# A nanobody against an actinomycete barstar domain-containing protein

The starting design is a nanobody that rests all three CDR loops on a largely helical surface of a barstar (barnase inhibitor) domain-containing protein from Actinomycetes.

Target: MDEVIEVLRREFEAEEGSFLLRLRGDLEWDRTAFSRLERAMRTACECSQGSEKLDRWLAEGFYEIATWVPVWTSHPNFPRPTPAAYYEDCTERISDLAGWFFRGWHNYGEGYQWSDV

Starting design: QVQLVESGGGLVQPGGSLRLSCAASGFPSRMYSPLLMGWFRQAPGQGLEAVAAINVWKGTTYYADSVKGRFTISRDNSKNTLYLQMNSLRAEDTAVYYCAANLFSKEPLSPDYDYWGQGTLVTVSS

CDR1 lies across the target's Leu20, Glu64, Ile65, Trp68 and Trp72. CDR2 covers the target's Arg24 to Asp26, and CDR3 reaches its Leu27 and His75. Numbering is sequential along each chain, not by an antibody scheme.

Nothing here is measured: all structures and effects on binding are computed predictions. Each round alters the template, meaning the best design so far.

## CDR2 and the target's Gly25 and Asp26

The first round puts arginine in place of the binder's Lys58, which lies against the target's Gly25 and pairs with Asp26. As a result, predicted affinity increases, and this becomes the template. Arginine bridges to both Glu16 and Asp26 of the target and leans on Leu21, which probably outweighs repulsion from its nearby Arg22.

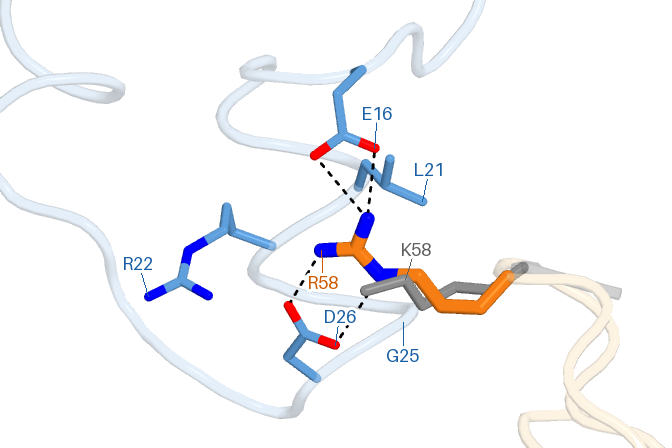
Arginine (orange) in place of Lys58 (gray), with the target's Glu16, Leu21, Arg22 and Asp26 in blue. In every panel, a dashed line is a polar contact in that particular model; the text follows the consensus of the predictions, so the two can differ.

Next comes aspartate in place of the binder's Asn55, which hydrogen-bonds to the backbone of the target's Gly25. The takeaway is that modelled binding deteriorates, so asparagine stays. No reliable pose emerges, but aspartate lacks the amide's hydrogen-bond donor, which may matter here.

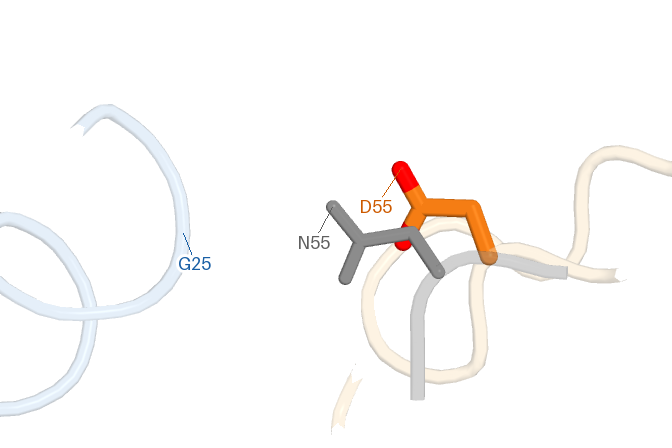
Aspartate in place of Asn55, with the target's Gly25.

## The CDR1 backbone at the target's Arg24

The binder's Ser33 hydrogen-bonds through its backbone to the target's Arg24. In this binder, aspartate in place of Ser33 does not appreciably alter predicted binding, and the template stands. The backbone bond persists, with no salt bridge added.

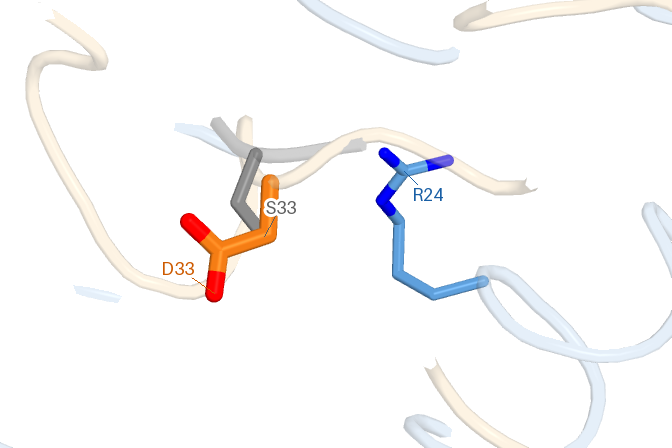
Aspartate in place of Ser33, with the target's Arg24.

Arginine in place of Ser33 brings the opposite charge to that backbone contact. Basically, computed binding goes nowhere, and serine stays. The bond again survives, suggesting that the side chain matters little.

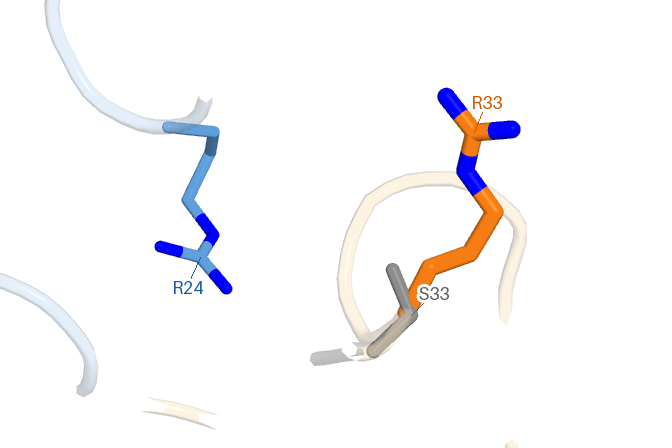
Arginine in place of Ser33, with the target's Arg24.

## Around the target's His75 and Leu27

The binder's Phe104 rests on the target's Trp72 and His75. In the model, alanine in place of Phe104 appears neutral and is not kept. Alanine still meets the target's His75, as the binder's Leu103 and Asp114 now do, perhaps compensating for the missing ring.

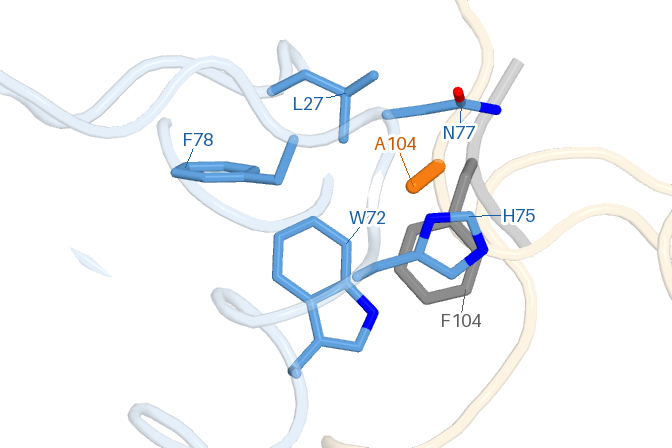
Alanine in place of Phe104, with the target's Trp72 and His75.

The next round pairs tyrosine in place of Leu36, which has no consistent target contact, with isoleucine in place of Lys106, which lies along the target's Asp26 and Leu27 and hydrogen-bonds to the Asp26 backbone. As a result, predicted affinity increases greatly, and both changes enter the template.

Isoleucine nestles against the target's Leu27, Asn77 and Phe78, while tyrosine only grazes Leu27. The binder's Trp57 also reaches the target's Trp72, and the start of CDR1 leaves the target's Trp68. Hydrophobic packing by isoleucine is a plausible cause, but this round cannot separate the changes.

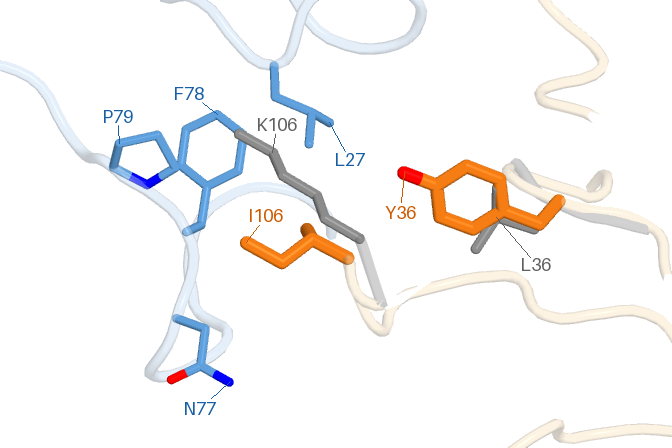
Isoleucine in place of Lys106 and tyrosine in place of Leu36, with the target's Leu27, Asn77 and Phe78, the old binder overlaid on the new pose.

Now isoleucine goes in place of the binder's Leu35, which touches the target's Arg24 and Leu27. The upshot is that predicted binding holds steady, and leucine stays. Isoleucine keeps only the Arg24 contact, so a similar nonpolar side chain seems sufficient.

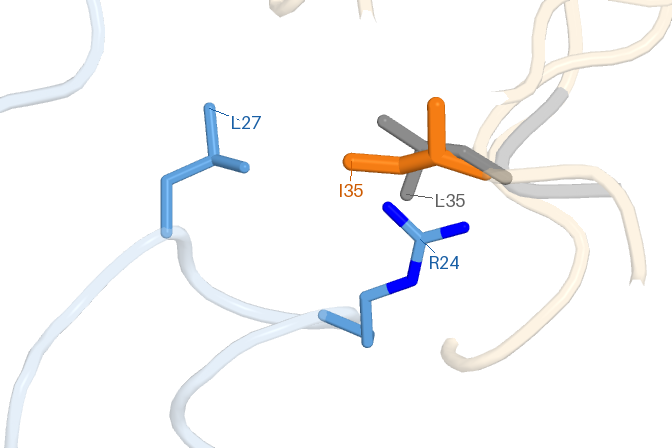
Isoleucine in place of Leu35, with the target's Arg24 and Leu27.

Aspartate in place of Leu35 sets a charge against those same residues. In this binder, it sharply reduces expected binding and is dropped. It forms a salt bridge with the target's Arg24 but loses Leu27, and the bridge probably cannot repay the cost of stripping water from a carboxylate.

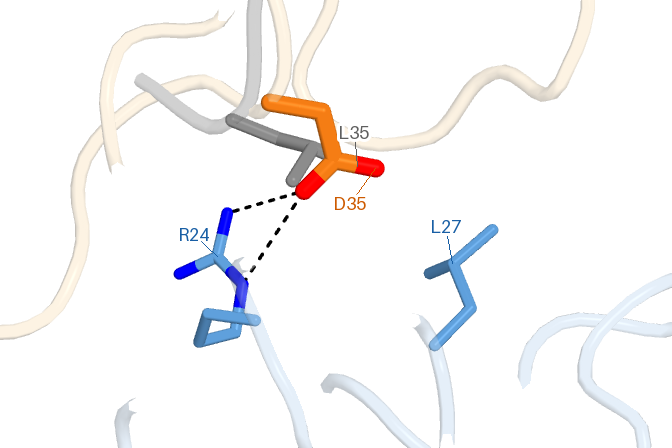
Aspartate in place of Leu35, with the target's Arg24 and Leu27.

## The surface around the target's Ala14 and Arg24

The binder's Trp57 spans the target's Ala14, Arg24 and Trp72, while its Arg58 pairs with the target's Glu16 and Asp26. This round puts glycine in place of Trp57 and lysine in place of Arg58. Basically, the pair pushes modelled binding far downward and is discarded. Glycine merely brushes the target's Leu21, and lysine keeps Asp26 but misses Glu16. Either loss could contribute.

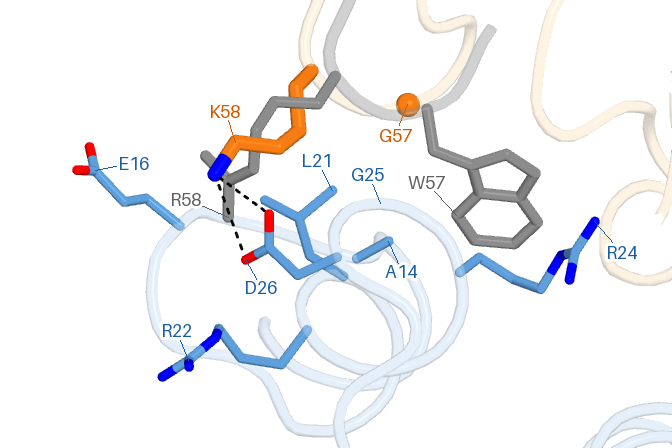
Glycine in place of Trp57 and lysine in place of Arg58, with the target's Ala14, Glu16, Arg24 and Asp26.

Tyrosine in place of the same Trp57 comes with tryptophan in place of Tyr32, which rests on the target's Trp68. By the prediction, the pair appears to compromise binding, so the template stands. The new tryptophan keeps that contact, while the tyrosine meets the target's Leu21 and hydrogen-bonds to Arg24 but misses Ala14 and Trp72. The binder's Met31 also loses packing, so the blame cannot be assigned.

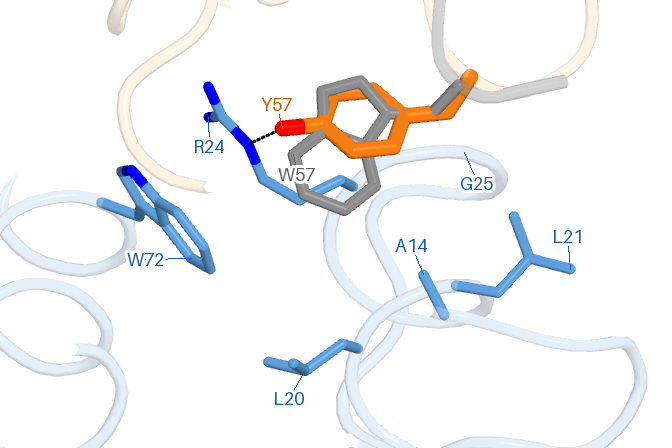
Tyrosine in place of Trp57, with the target's Ala14, Leu21, Arg24 and Trp72.

## CDR3 from the target's Val71 to Phe78

In the current template, Phe104 lies against the target's Trp68, Val71 and Trp72. With proline in place of Phe104, predicted affinity holds, and the change is not kept. Proline only skims the target's Val71, Trp72 and His75, again suggesting that the aromatic ring is dispensable.

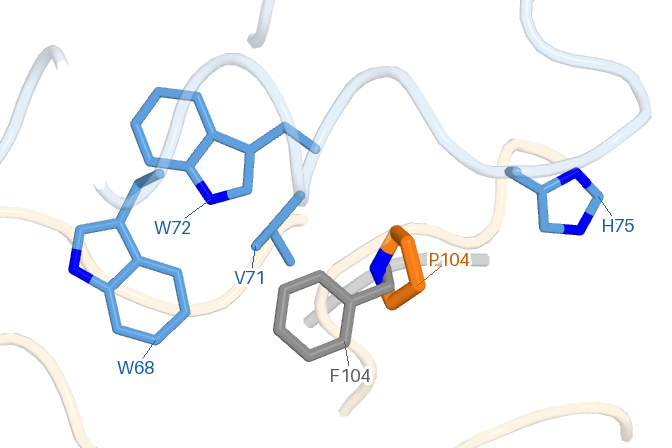
Proline in place of Phe104, with the target's Trp68, Val71, Trp72 and His75.

Valine in place of Phe104 offers that surface a short, branched side chain. The takeaway is that computed binding improves, and valine joins the template. It contacts just the target's Val71, while the binder's Trp57 gains the target's Leu20 and CDR1 sheds some contacts. Valine may let the loops settle better, though the contacts do not explain why alanine and proline bring no such gain.

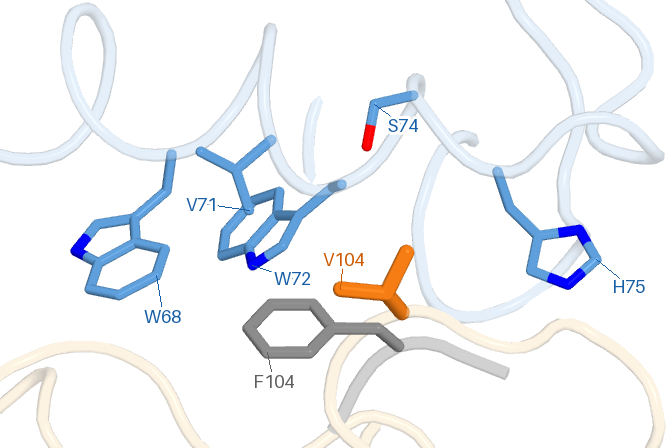
Valine in place of Phe104, with the target's Trp68, Val71 and Trp72.

The binder's Ile106 sits among the target's Leu27, Asn77 and Phe78. In this binder, asparagine in place of Ile106 greatly reduces predicted binding, so isoleucine stays. Of those contacts only Leu27 remains, and the pose shifts. Since the side chains are similar in size, the patch probably prefers a nonpolar one.

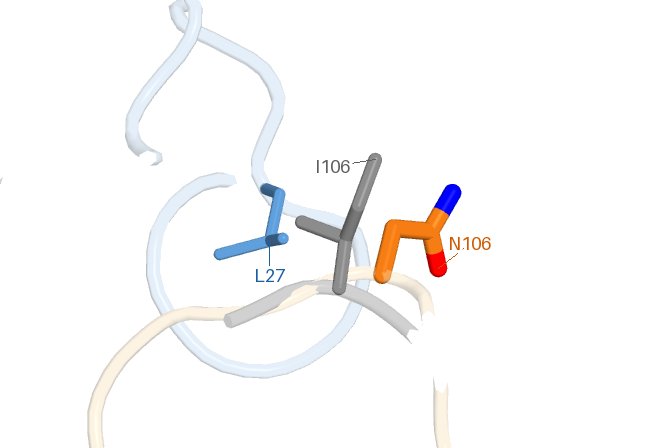
Asparagine in place of Ile106, with the target's Leu27, the old binder overlaid on the new pose.

## The target's Glu16 and Asp26

The binder's Arg58 bridges these acids and lies along the target's Leu21 and Gly25. Basically, glycine in place of Arg58 pushes expected binding steeply downward and is rejected. Only a glancing contact with Gly25 is left, so the lost salt bridges and packing are the likely cause.

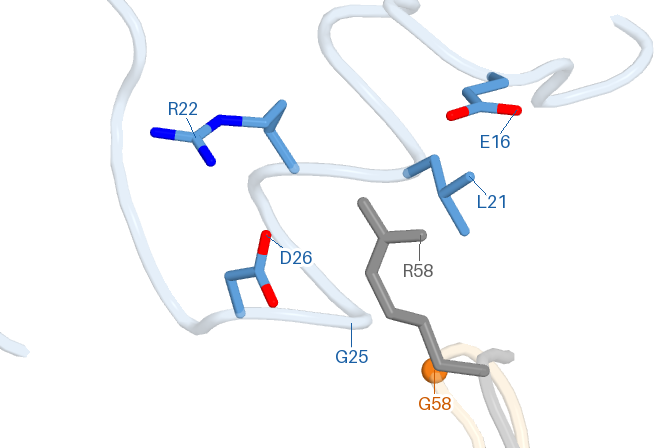
Glycine in place of Arg58, with the target's Glu16, Leu21, Gly25 and Asp26.

## The target's helical face and its His75 edge

The binder's Tyr32 now touches the target's Leu20, Glu64 and Trp72. In the model, alanine in place of Tyr32 appears neutral, and tyrosine stays. Alanine meets the target's Trp68, and the binder's Met31 picks up the target's Leu20 and Trp72, possibly covering for the ring.

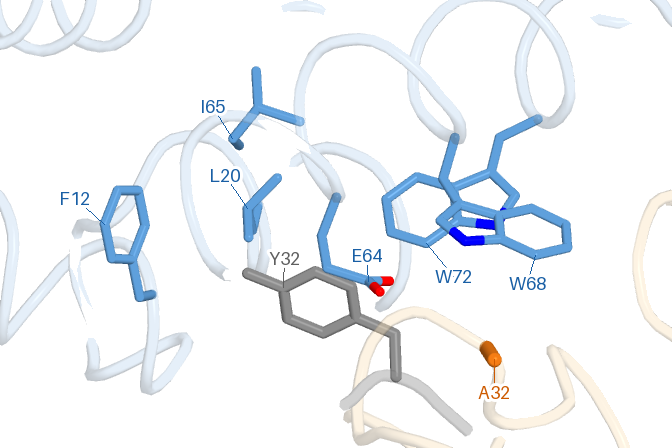
Alanine in place of Tyr32, with the target's Leu20, Glu64, Trp68 and Trp72.

Phenylalanine in place of Tyr32 removes only the hydroxyl from that site. As a result, predicted affinity decreases sharply, and the change is dropped. The ring lies on the target's Trp68 and Trp72, while the binder's Leu35 and Asn55 let go of the target's Arg24. Because alanine is tolerated, a repositioned ring disturbing its neighbours is likelier than a need for the hydroxyl itself.

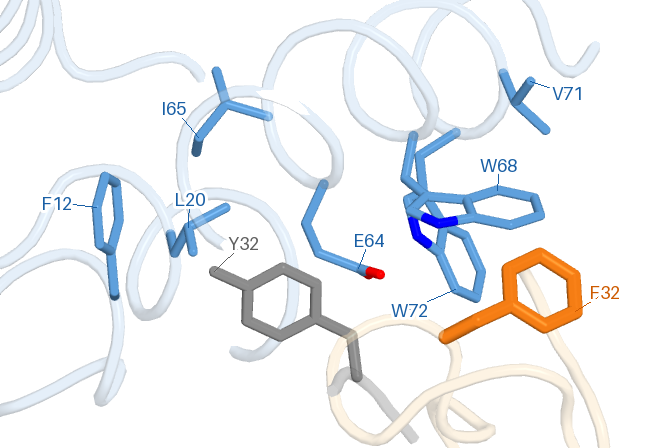
Phenylalanine in place of Tyr32, with the target's Leu20, Glu64, Trp68 and Trp72.

Next is alanine in place of the binder's Ser105, which hardly reaches the target's His75. The upshot is that modelled binding holds steady, and serine stays. Alanine's contact is just as faint, suggesting a peripheral position.

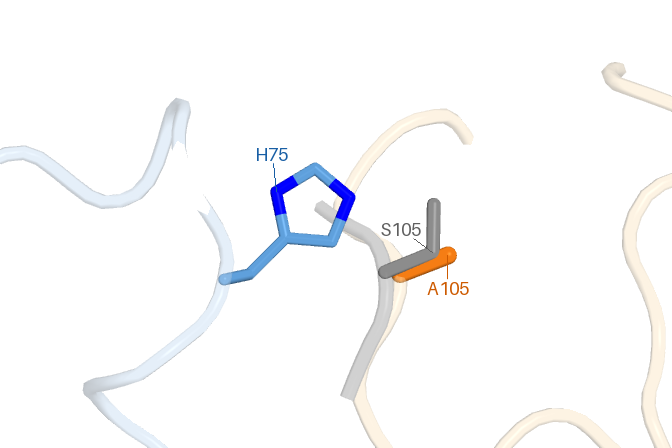
Alanine in place of Ser105, with the target's His75.

The binder's Met31 fits against the target's Phe12, Glu60, Gly61 and Glu64, and its Leu35 against the target's Arg24 and Leu27. This round puts phenylalanine in place of Met31 and asparagine in place of Leu35. In this binder, the pair greatly reduces predicted binding and is not kept. Phenylalanine sits on the target's Leu20 and Glu64, and asparagine scarcely meets leucine's former partners. Poor ring fit, lost nonpolar packing or both may be responsible.

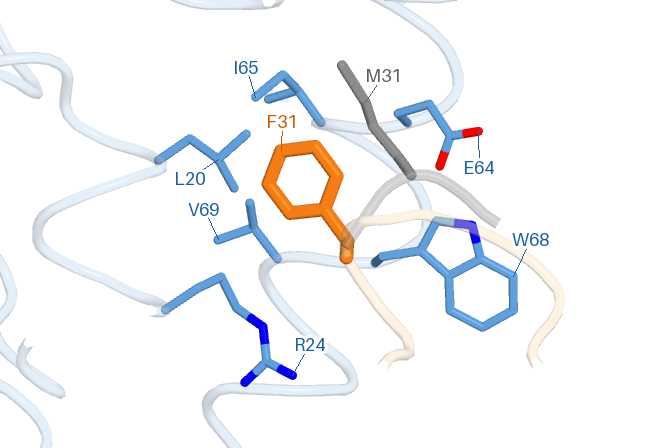
Phenylalanine in place of Met31, with the target's Leu20, Glu64 and Trp68, the old binder overlaid on the new pose.

## The whole interface

The best design carries Tyr36, Arg58, Val104 and Ile106. It is predicted to bind far better than the starting design, with a confidently modelled interface.

Final design: QVQLVESGGGLVQPGGSLRLSCAASGFPSRMYSPLYMGWFRQAPGQGLEAVAAINVWRGTTYYADSVKGRFTISRDNSKNTLYLQMNSLRAEDTAVYYCAANLVSIEPLSPDYDYWGQGTLVTVSS

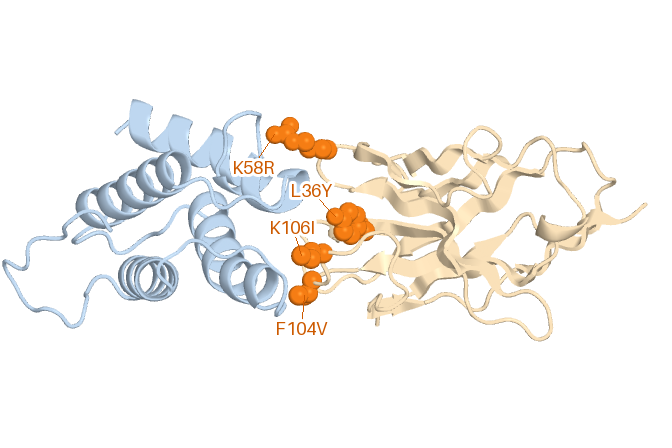
The final complex, with the target pale blue, the binder pale orange and the side chains that differ from the start as orange spheres.

The predictions favor arginine at binder position 58, spanning the target's Glu16 and Asp26, and an aliphatic side chain at 106, against the target's Leu27 and Phe78. They favor leucine or isoleucine at binder position 35, asparagine at 55 for its bond to the target's backbone, and valine at 104 beside the target's Val71. The binder's Met31 and Trp57 pack broadly and look worth keeping, although they, like Tyr36, are tested only in paired changes.

Binder positions 33 and 105 tolerate the changes tried, while 32 accepts tyrosine or alanine but fares badly with phenylalanine. The predictions also disfavor aspartate at 35 or 55, asparagine at 106 and glycine at 58. Overall, they favor a binder that pairs charges at the target's acidic patch and keeps nonpolar side chains around its Leu27.